# Fitting a helical minibinder to UDP-N-acetylglucosamine 2-epimerase

How do you grip a surface that mixes greasy rings with charges and exposed backbone? That is the problem posed by this site on UDP-N-acetylglucosamine 2-epimerase from Bacteroidota. Covering the rings calls for hydrophobic side chains, yet every polar group buried along the way needs a partner.

Here is the target: MYYASLYYTDRAVRPNDVVETESFVLSSIHRQENTDHKVKLTAVFEALAKIAQKQKVVLPLHPRTVNKLQDFNIVVNKNIQILEPVGYFEIIWLLLNCTCVITDSGGLQKEAFFFKKPCITVREETEWVELVKNGVNFLVGPNKKTIVNTYTDLRNIVFDFKENLYGMGETAKKIINTLVDYK

And here is our starting binder, two helices joined by a loop: NMEIVEFLFEIFFKIAEIFDRILEELAEDGDEDDYYYYYDFFIDIMFELLLIIEVVAERIAEEEEEEKRRQ

Co-folded model of the target and the binder:
Amino acid sequence: MYYASLYYTDRAVRPNDVVETESFVLSSIHRQENTDHKVKLTAVFEALAKIAQKQKVVLPLHPRTVNKLQDFNIVVNKNIQILEPVGYFEIIWLLLNCTCVITDSGGLQKEAFFFKKPCITVREETEWVELVKNGVNFLVGPNKKTIVNTYTDLRNIVFDFKENLYGMGETAKKIINTLVDYK
Amino acid sequence: NMEIVEFLFEIFFKIAEIFDRILEELAEDGDEDDYYYYYDFFIDIMFELLLIIEVVAERIAEEEEEEKRRQ
Repeated sequence: MYYASLYYTDRAVRPNDVVETESFVLSSIHRQENTDHKVKLTAVFEALAKIAQKQKVVLPLHPRTVNKLQDFNIVVNKNIQILEPVGYFEIIWLLLNCTCVITDSGGLQKEAFFFKKPCITVREETEWVELVKNGVNFLVGPNKKTIVNTYTDLRNIVFDFKENLYGMGETAKKIINTLVDYK
Repeated sequence: NMEIVEFLFEIFFKIAEIFDRILEELAEDGDEDDYYYYYDFFIDIMFELLLIIEVVAERIAEEEEEEKRRQ
């Protein structure tokens, strides 16, 4: 059982202009391999636009990445809500209230699992192989068809977010066990 | 003693506030690449701290249950 849920409710901060009662996908796309390449960034935003036809997409985005969209002539669908950069307490709120996560962030993959949210990871590889093997993280490249198909497929999956996944807590357990045994 | 767990989460959230201030400055003045680098780095650190606190909280809860059964 995650004790953090006892303390997050009072600290979560809803980002301005995000409607609490509206279902949404949380997206974060910020790695250079995706944002600095017109073809890849276009493919990602075309996938998000297709998803946005079925479910609102909330996307915190750095202003300079917004400028890259304009420089690449990438049109942002009106159901993709771009937010200014958000803080950690706003990320907590977004994770608590989203239906899934689509990201290229390494950290957000792990946070999605912690909040029991399925994750589509827009990268070629991930360090968190156990999440992929257990069917809660879906590793895709920056490809429109693959992202959209994965999103569509996960709507039919009943997810099991096993709290006792090895590798997710092994470092913490090793540290604590070492401290206990040292004396 | 769940008061220790509450204290650990207060420290955790104060660390998050510090990271948010740094990220706000990077969003205003910094390069896009620096912002995202520290964004991922801070989220990774926060997650590892969270896992440590969860293991500590679990151990404390187990000790409290064992102590109640002995009384």

Every structure and binding outcome we discuss is a computer prediction, with nothing measured. Each trial mutates the incumbent, the best binder so far.

## 1. E32Y

E32Y is predicted to be neutral. This glutamate, early in the second helix, forms a salt bridge with target K68 and a hydrogen bond with T65. Tyrosine gives up both but still lies against target H62 and R64, so those polar bonds appear dispensable. The incumbent stays.

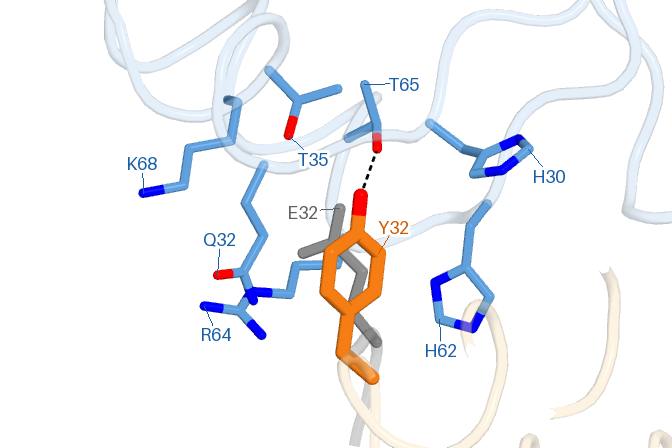
E32Y near target H62, R64, T65 and K68, with the old side chain gray, the new one orange and target residues blue. These views use one predicted model apiece and draw its polar contacts as dashes; only those that persist from model to model count as bonds in the text.

## 2. F9M

F9M leaves predicted binding essentially unchanged. On the first helix, phenylalanine covers target Y3, A4 and Y7; methionine trades Y3 for Y8. A flexible hydrophobe seems to serve about as well as a ring, and we keep F9.

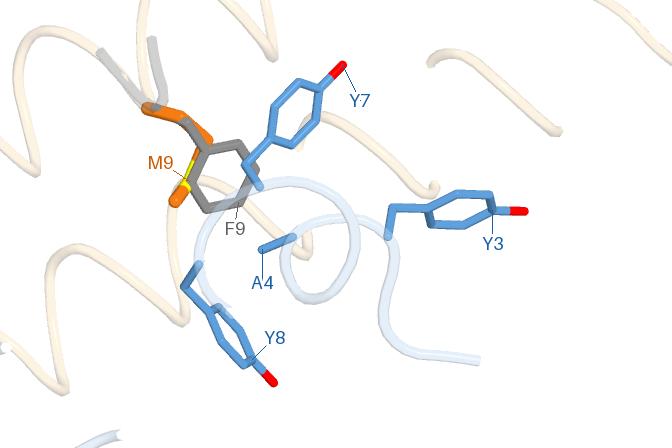
F9M beside target Y3, A4, Y7 and Y8.

## 3. E32Y and M46Q

E32Y with M46Q gives a poorer predicted binder. Since E32Y alone is neutral, suspicion falls on M46Q, midway along the second helix. Glutamine still touches target Y88, but its polar amide probably suits that ring less than methionine does.

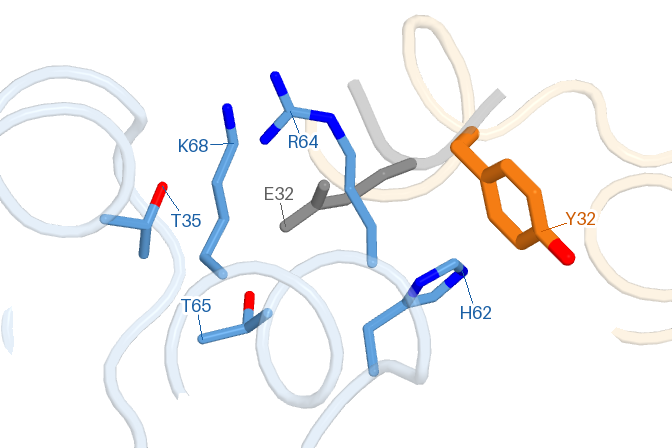
E32Y near target H62, R64, T65 and K68.

## 4. A16K and D31I

Together, A16K and D31I are predicted to diminish binding sharply. Alanine nestles against target Y88 and F89, while the loop aspartate pairs with target R64. The mutant has no reliable modelled placement, so crowding by lysine and the lost charge pair both remain guesses.

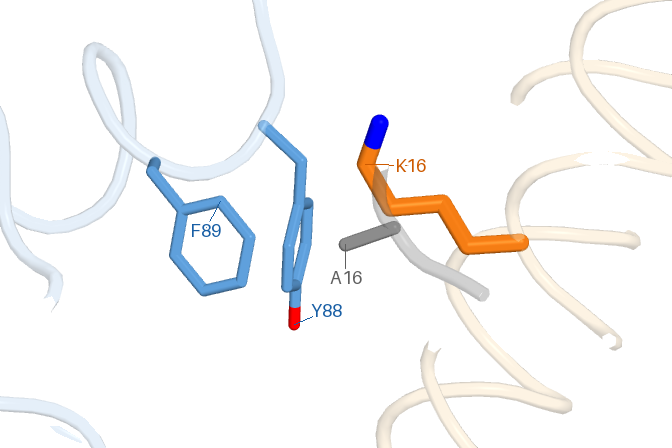
A16K beside target Y88 and F89.

## 5. F9S and D40S

The calculation strongly disfavors F9S with D40S. F9 covers the tyrosines near the target's N-terminus, and D40 hydrogen-bonds to target H30 and S105. Serine may be too short for either job, but with the binder's position now uncertain, we cannot apportion the loss.

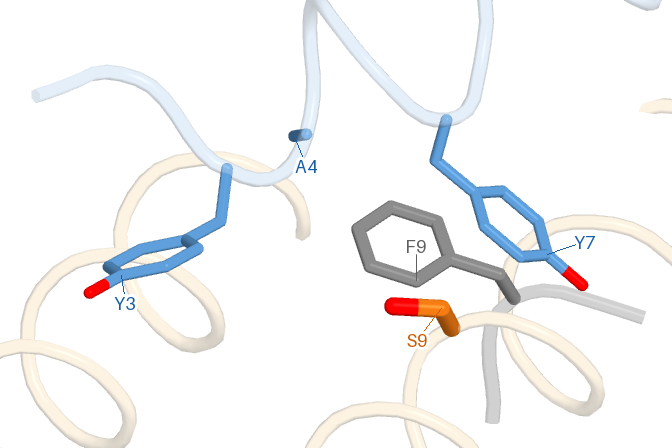
F9S beside target Y3, A4 and Y7.

## 6. D20N

D20N is predicted to bind more weakly. This first-helix aspartate rests on target G87 and Y88 and hydrogen-bonds to the Y88 backbone. Asparagine keeps the bond but loses the packing against Y88. Because the shapes are so similar, the negative charge may matter.

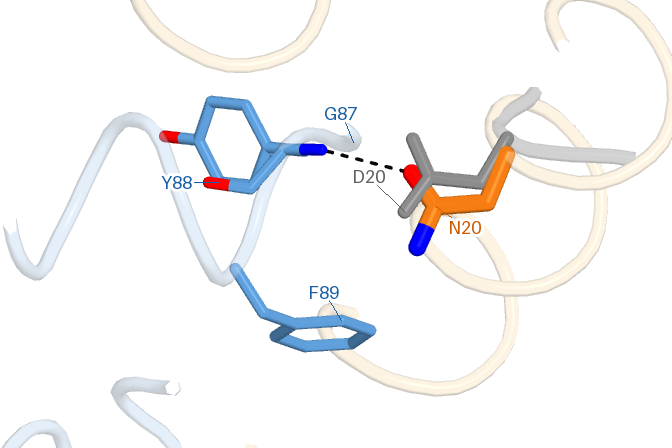
D20N beside target G87, Y88 and F89.

## 7. E10S

E10S is predicted to be deleterious. Glutamate reaches from the first helix to form a salt bridge with target R11, whereas serine makes no lasting contact. Leaving that arginine without this partner is the likely cost.

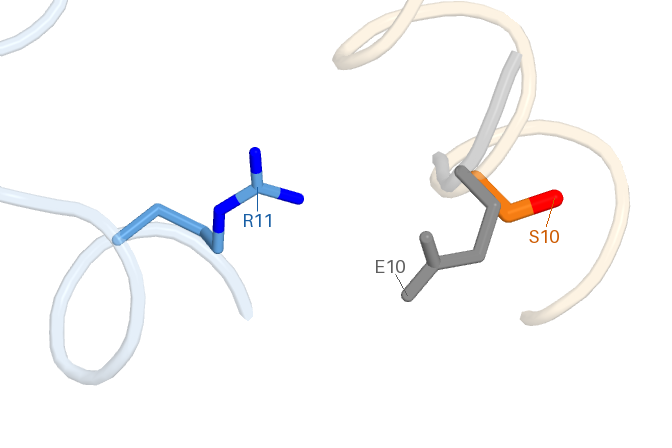
E10S near target R11.

## 8. Y35L and D40N

Y35L with D40N is disfavored by the calculation. Leucine only grazes target H62, where tyrosine lay against both H62 and P85. Asparagine lets go of the hydrogen bonds to target H30 and S105. Either loosening of the second helix could be responsible.

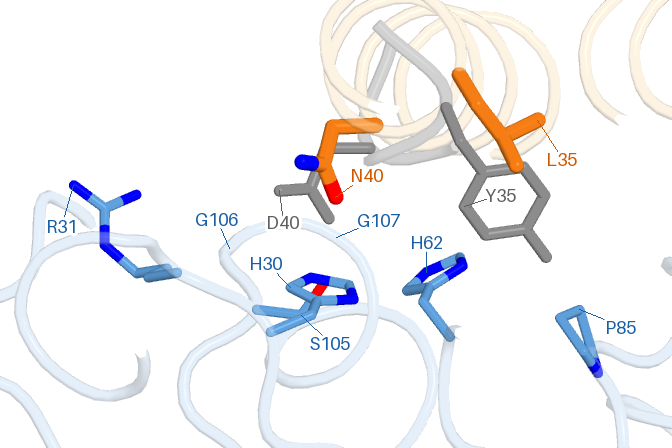
Y35L and D40N among target H30, H62, P85 and S105.

## 9. L26G

L26G is predicted to diminish binding. The leucine, late in the first helix, hardly reaches target H62, so direct contact explains little. Glycine may destabilize the helix, and the nearby salt bridges from binder D31 and E32 do disappear.

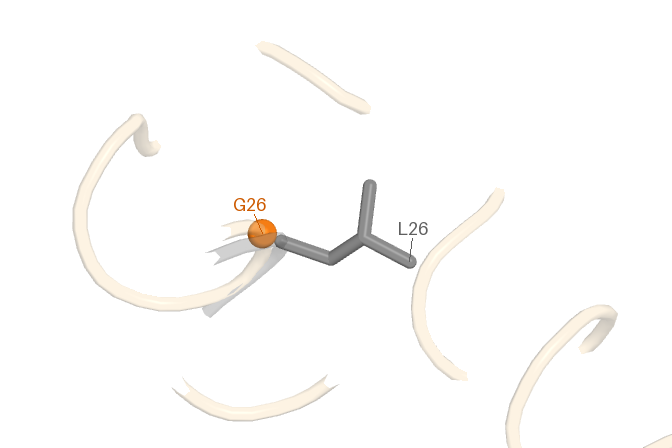
L26G, with no target residue close enough to be drawn.

## 10. E17K and V55I

E17K with V55I is predicted to make no real difference. Lysine leans on target F89 as glutamate did, presumably through its carbon chain. Isoleucine keeps valine's contact with target I176 but drops K173. Neither mutation is carried forward.

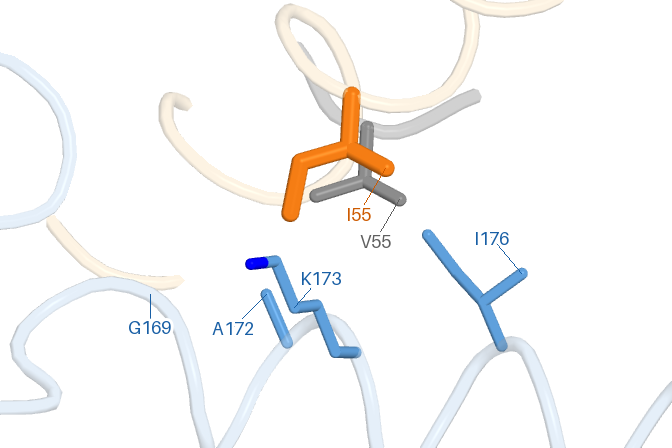
V55I near target A172, K173 and I176.

## 11. D20W

D20W makes a poorer predicted binder. Tryptophan keeps the packing on target G87 and Y88 and adds I91, but its hydrogen bond goes to the backbone of V86 instead of Y88. As with asparagine, the carboxylate is gone, and extra surface apparently cannot compensate.

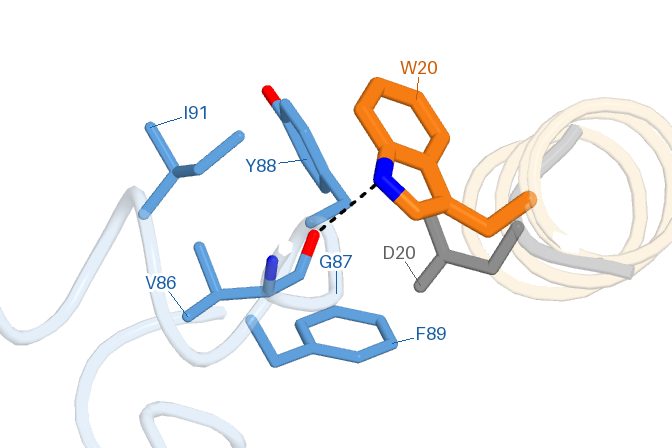
D20W among target V86, G87, Y88 and I91.

## 12. F12Y

F12Y is predicted to bind more weakly. The ring still sits against target Y88, and the added hydroxyl even hydrogen-bonds to it. Perhaps that bond fails to repay the cost of stripping water from the hydroxyl; the local contacts alone do not explain the loss.

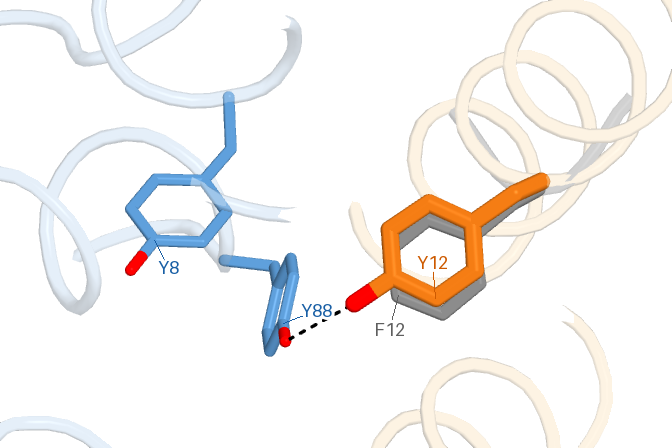
F12Y beside target Y8 and Y88.

## 13. A27L

A27L is predicted to boost binding. From the end of the first helix, alanine scarcely reaches target H62 and P85, while leucine settles against both. It plausibly fills a gap beside their rings without sacrificing a polar bond. This design becomes the incumbent.

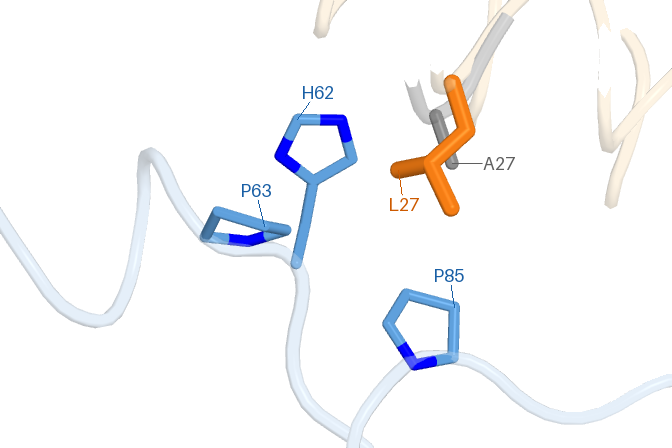
A27L beside target H62, P63 and P85.

## 14. L50N

L50N is predicted to be neutral. In the second helix, leucine contacts target A4, Y8 and F114. Asparagine loses A4, stays against F114 and hydrogen-bonds to Y8, which may offset the lost hydrophobic contact. We keep leucine.

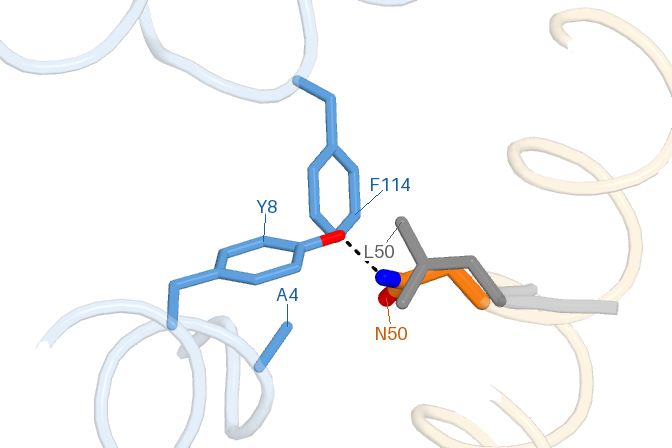
L50N among target A4, Y8 and F114.

## 15. F47P and A61E

The calculation disfavors F47P with A61E. Proline stays near target K110 and F114 and trades M168 for E111, while glutamate turns a glancing contact with target Y3 into a hydrogen bond. Proline in mid-helix is the natural suspect, since it interrupts backbone hydrogen bonding, but neither mutation is tested alone.

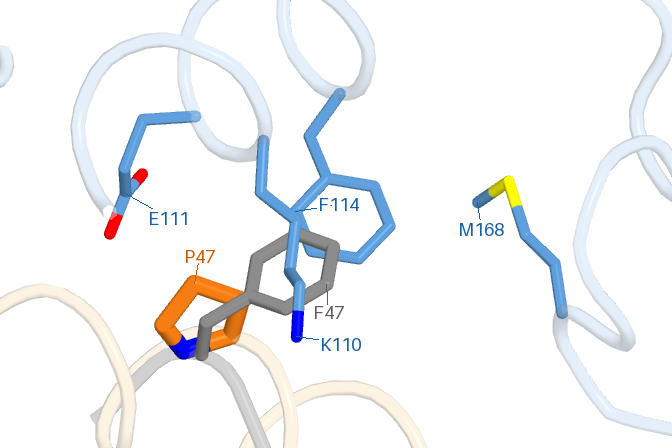
F47P among target K110, E111, F114 and M168.

## 16. D44W

D44W is predicted to be deleterious. Aspartate forms a salt bridge with target K110, which tryptophan merely brushes. Binder E48 picks up the lysine, apparently without making good the loss, so charge seems more useful than bulk at this second-helix position.

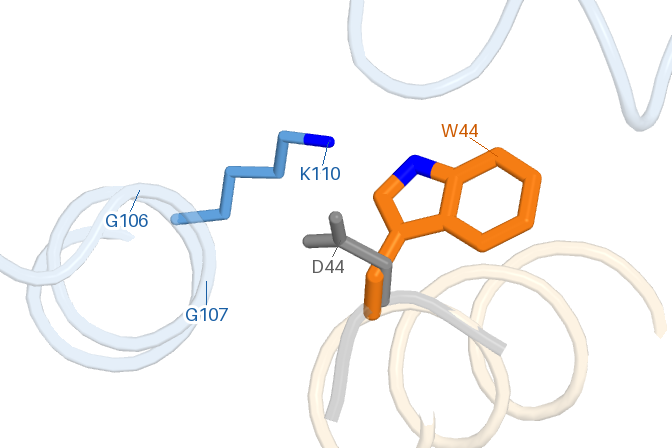
D44W near target G106, G107 and K110.

## 17. E6K and I43L

E6K with I43L is predicted to bind more tightly. Lysine rests on target Y7 just as glutamate did. Leucine retains isoleucine's contacts with target G107 and E111 and adds Y88 and L108. Branching farther from the backbone may fit this recess better, though the charge reversal could also contribute. Both mutations join A27L in the incumbent.

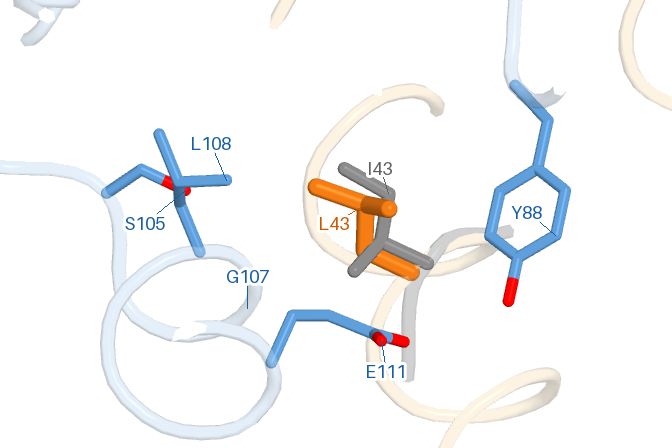
I43L among target Y88, G107, L108 and E111.

## 18. D20S

D20S is predicted to bind far more weakly. Serine preserves the hydrogen bond to the backbone of target Y88 but loses the packing on G87 and Y88. Taken with asparagine and tryptophan, this suggests that aspartate's charge and fit matter beyond the bond itself. The incumbent stands.

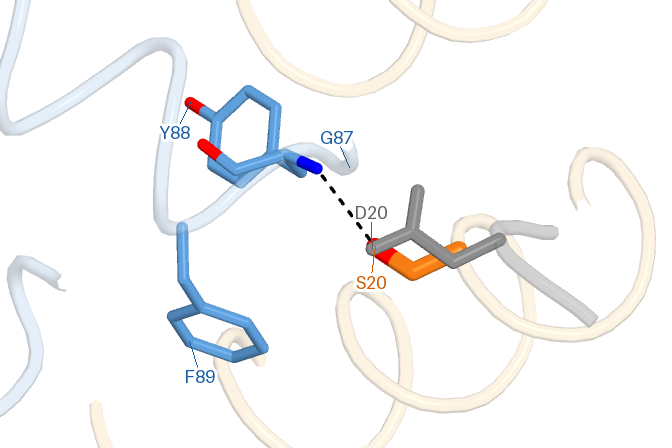
D20S beside target G87, Y88 and F89.

## What this target wants

The best design carries E6K, A27L and I43L and is a far better predicted binder than the start, with a confidently modelled interface.

Its sequence is: NMEIVKFLFEIFFKIAEIFDRILEELLEDGDEDDYYYYYDFFLDIMFELLLIIEVVAERIAEEEEEEKRRQ

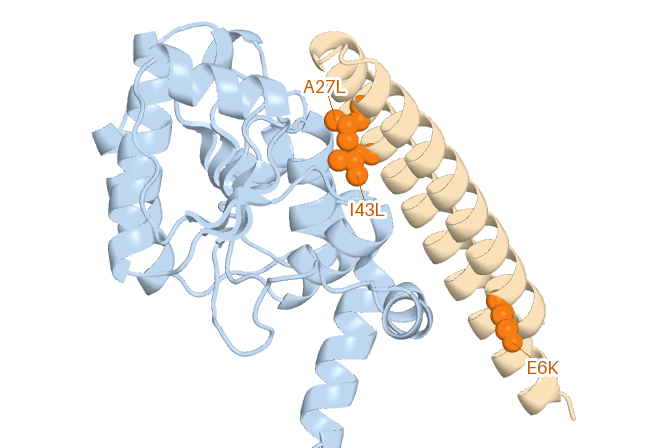
The final complex, with the target pale blue, the binder pale orange and the side chains that differ from the start as orange spheres.

The predictions favor hydrophobic cover for the target's rings. Binder F9 and F13 lie against target Y7, while F12, A16, L43 and M46 surround target Y88. Binder F47 and L50 meet target F114, and L27 and Y36 meet target H62. The favored changes include well-fitted leucines at 27 and 43, the latter tested only alongside K6.

Around that packing, the calculation favors acids in particular places: binder D20 at the backbone of target Y88, E10 for target R11 (which E17 pairs with in the final model), and D44 for target K110. Binder D40, bonded to target H30 and S105, also looks worth keeping, though it changes only in paired mutations. There is some latitude for methionine at 9, tyrosine at 32 and asparagine at 50.

The predictions argue against replacing those acids, adding polar groups at 12 or 46, and putting glycine at 26. Lysine at 16 and proline at 47 are suspect on paired evidence only. Above all, an extra contact or hydrogen bond is no guarantee of tighter predicted binding: the side chain has to suit its surroundings.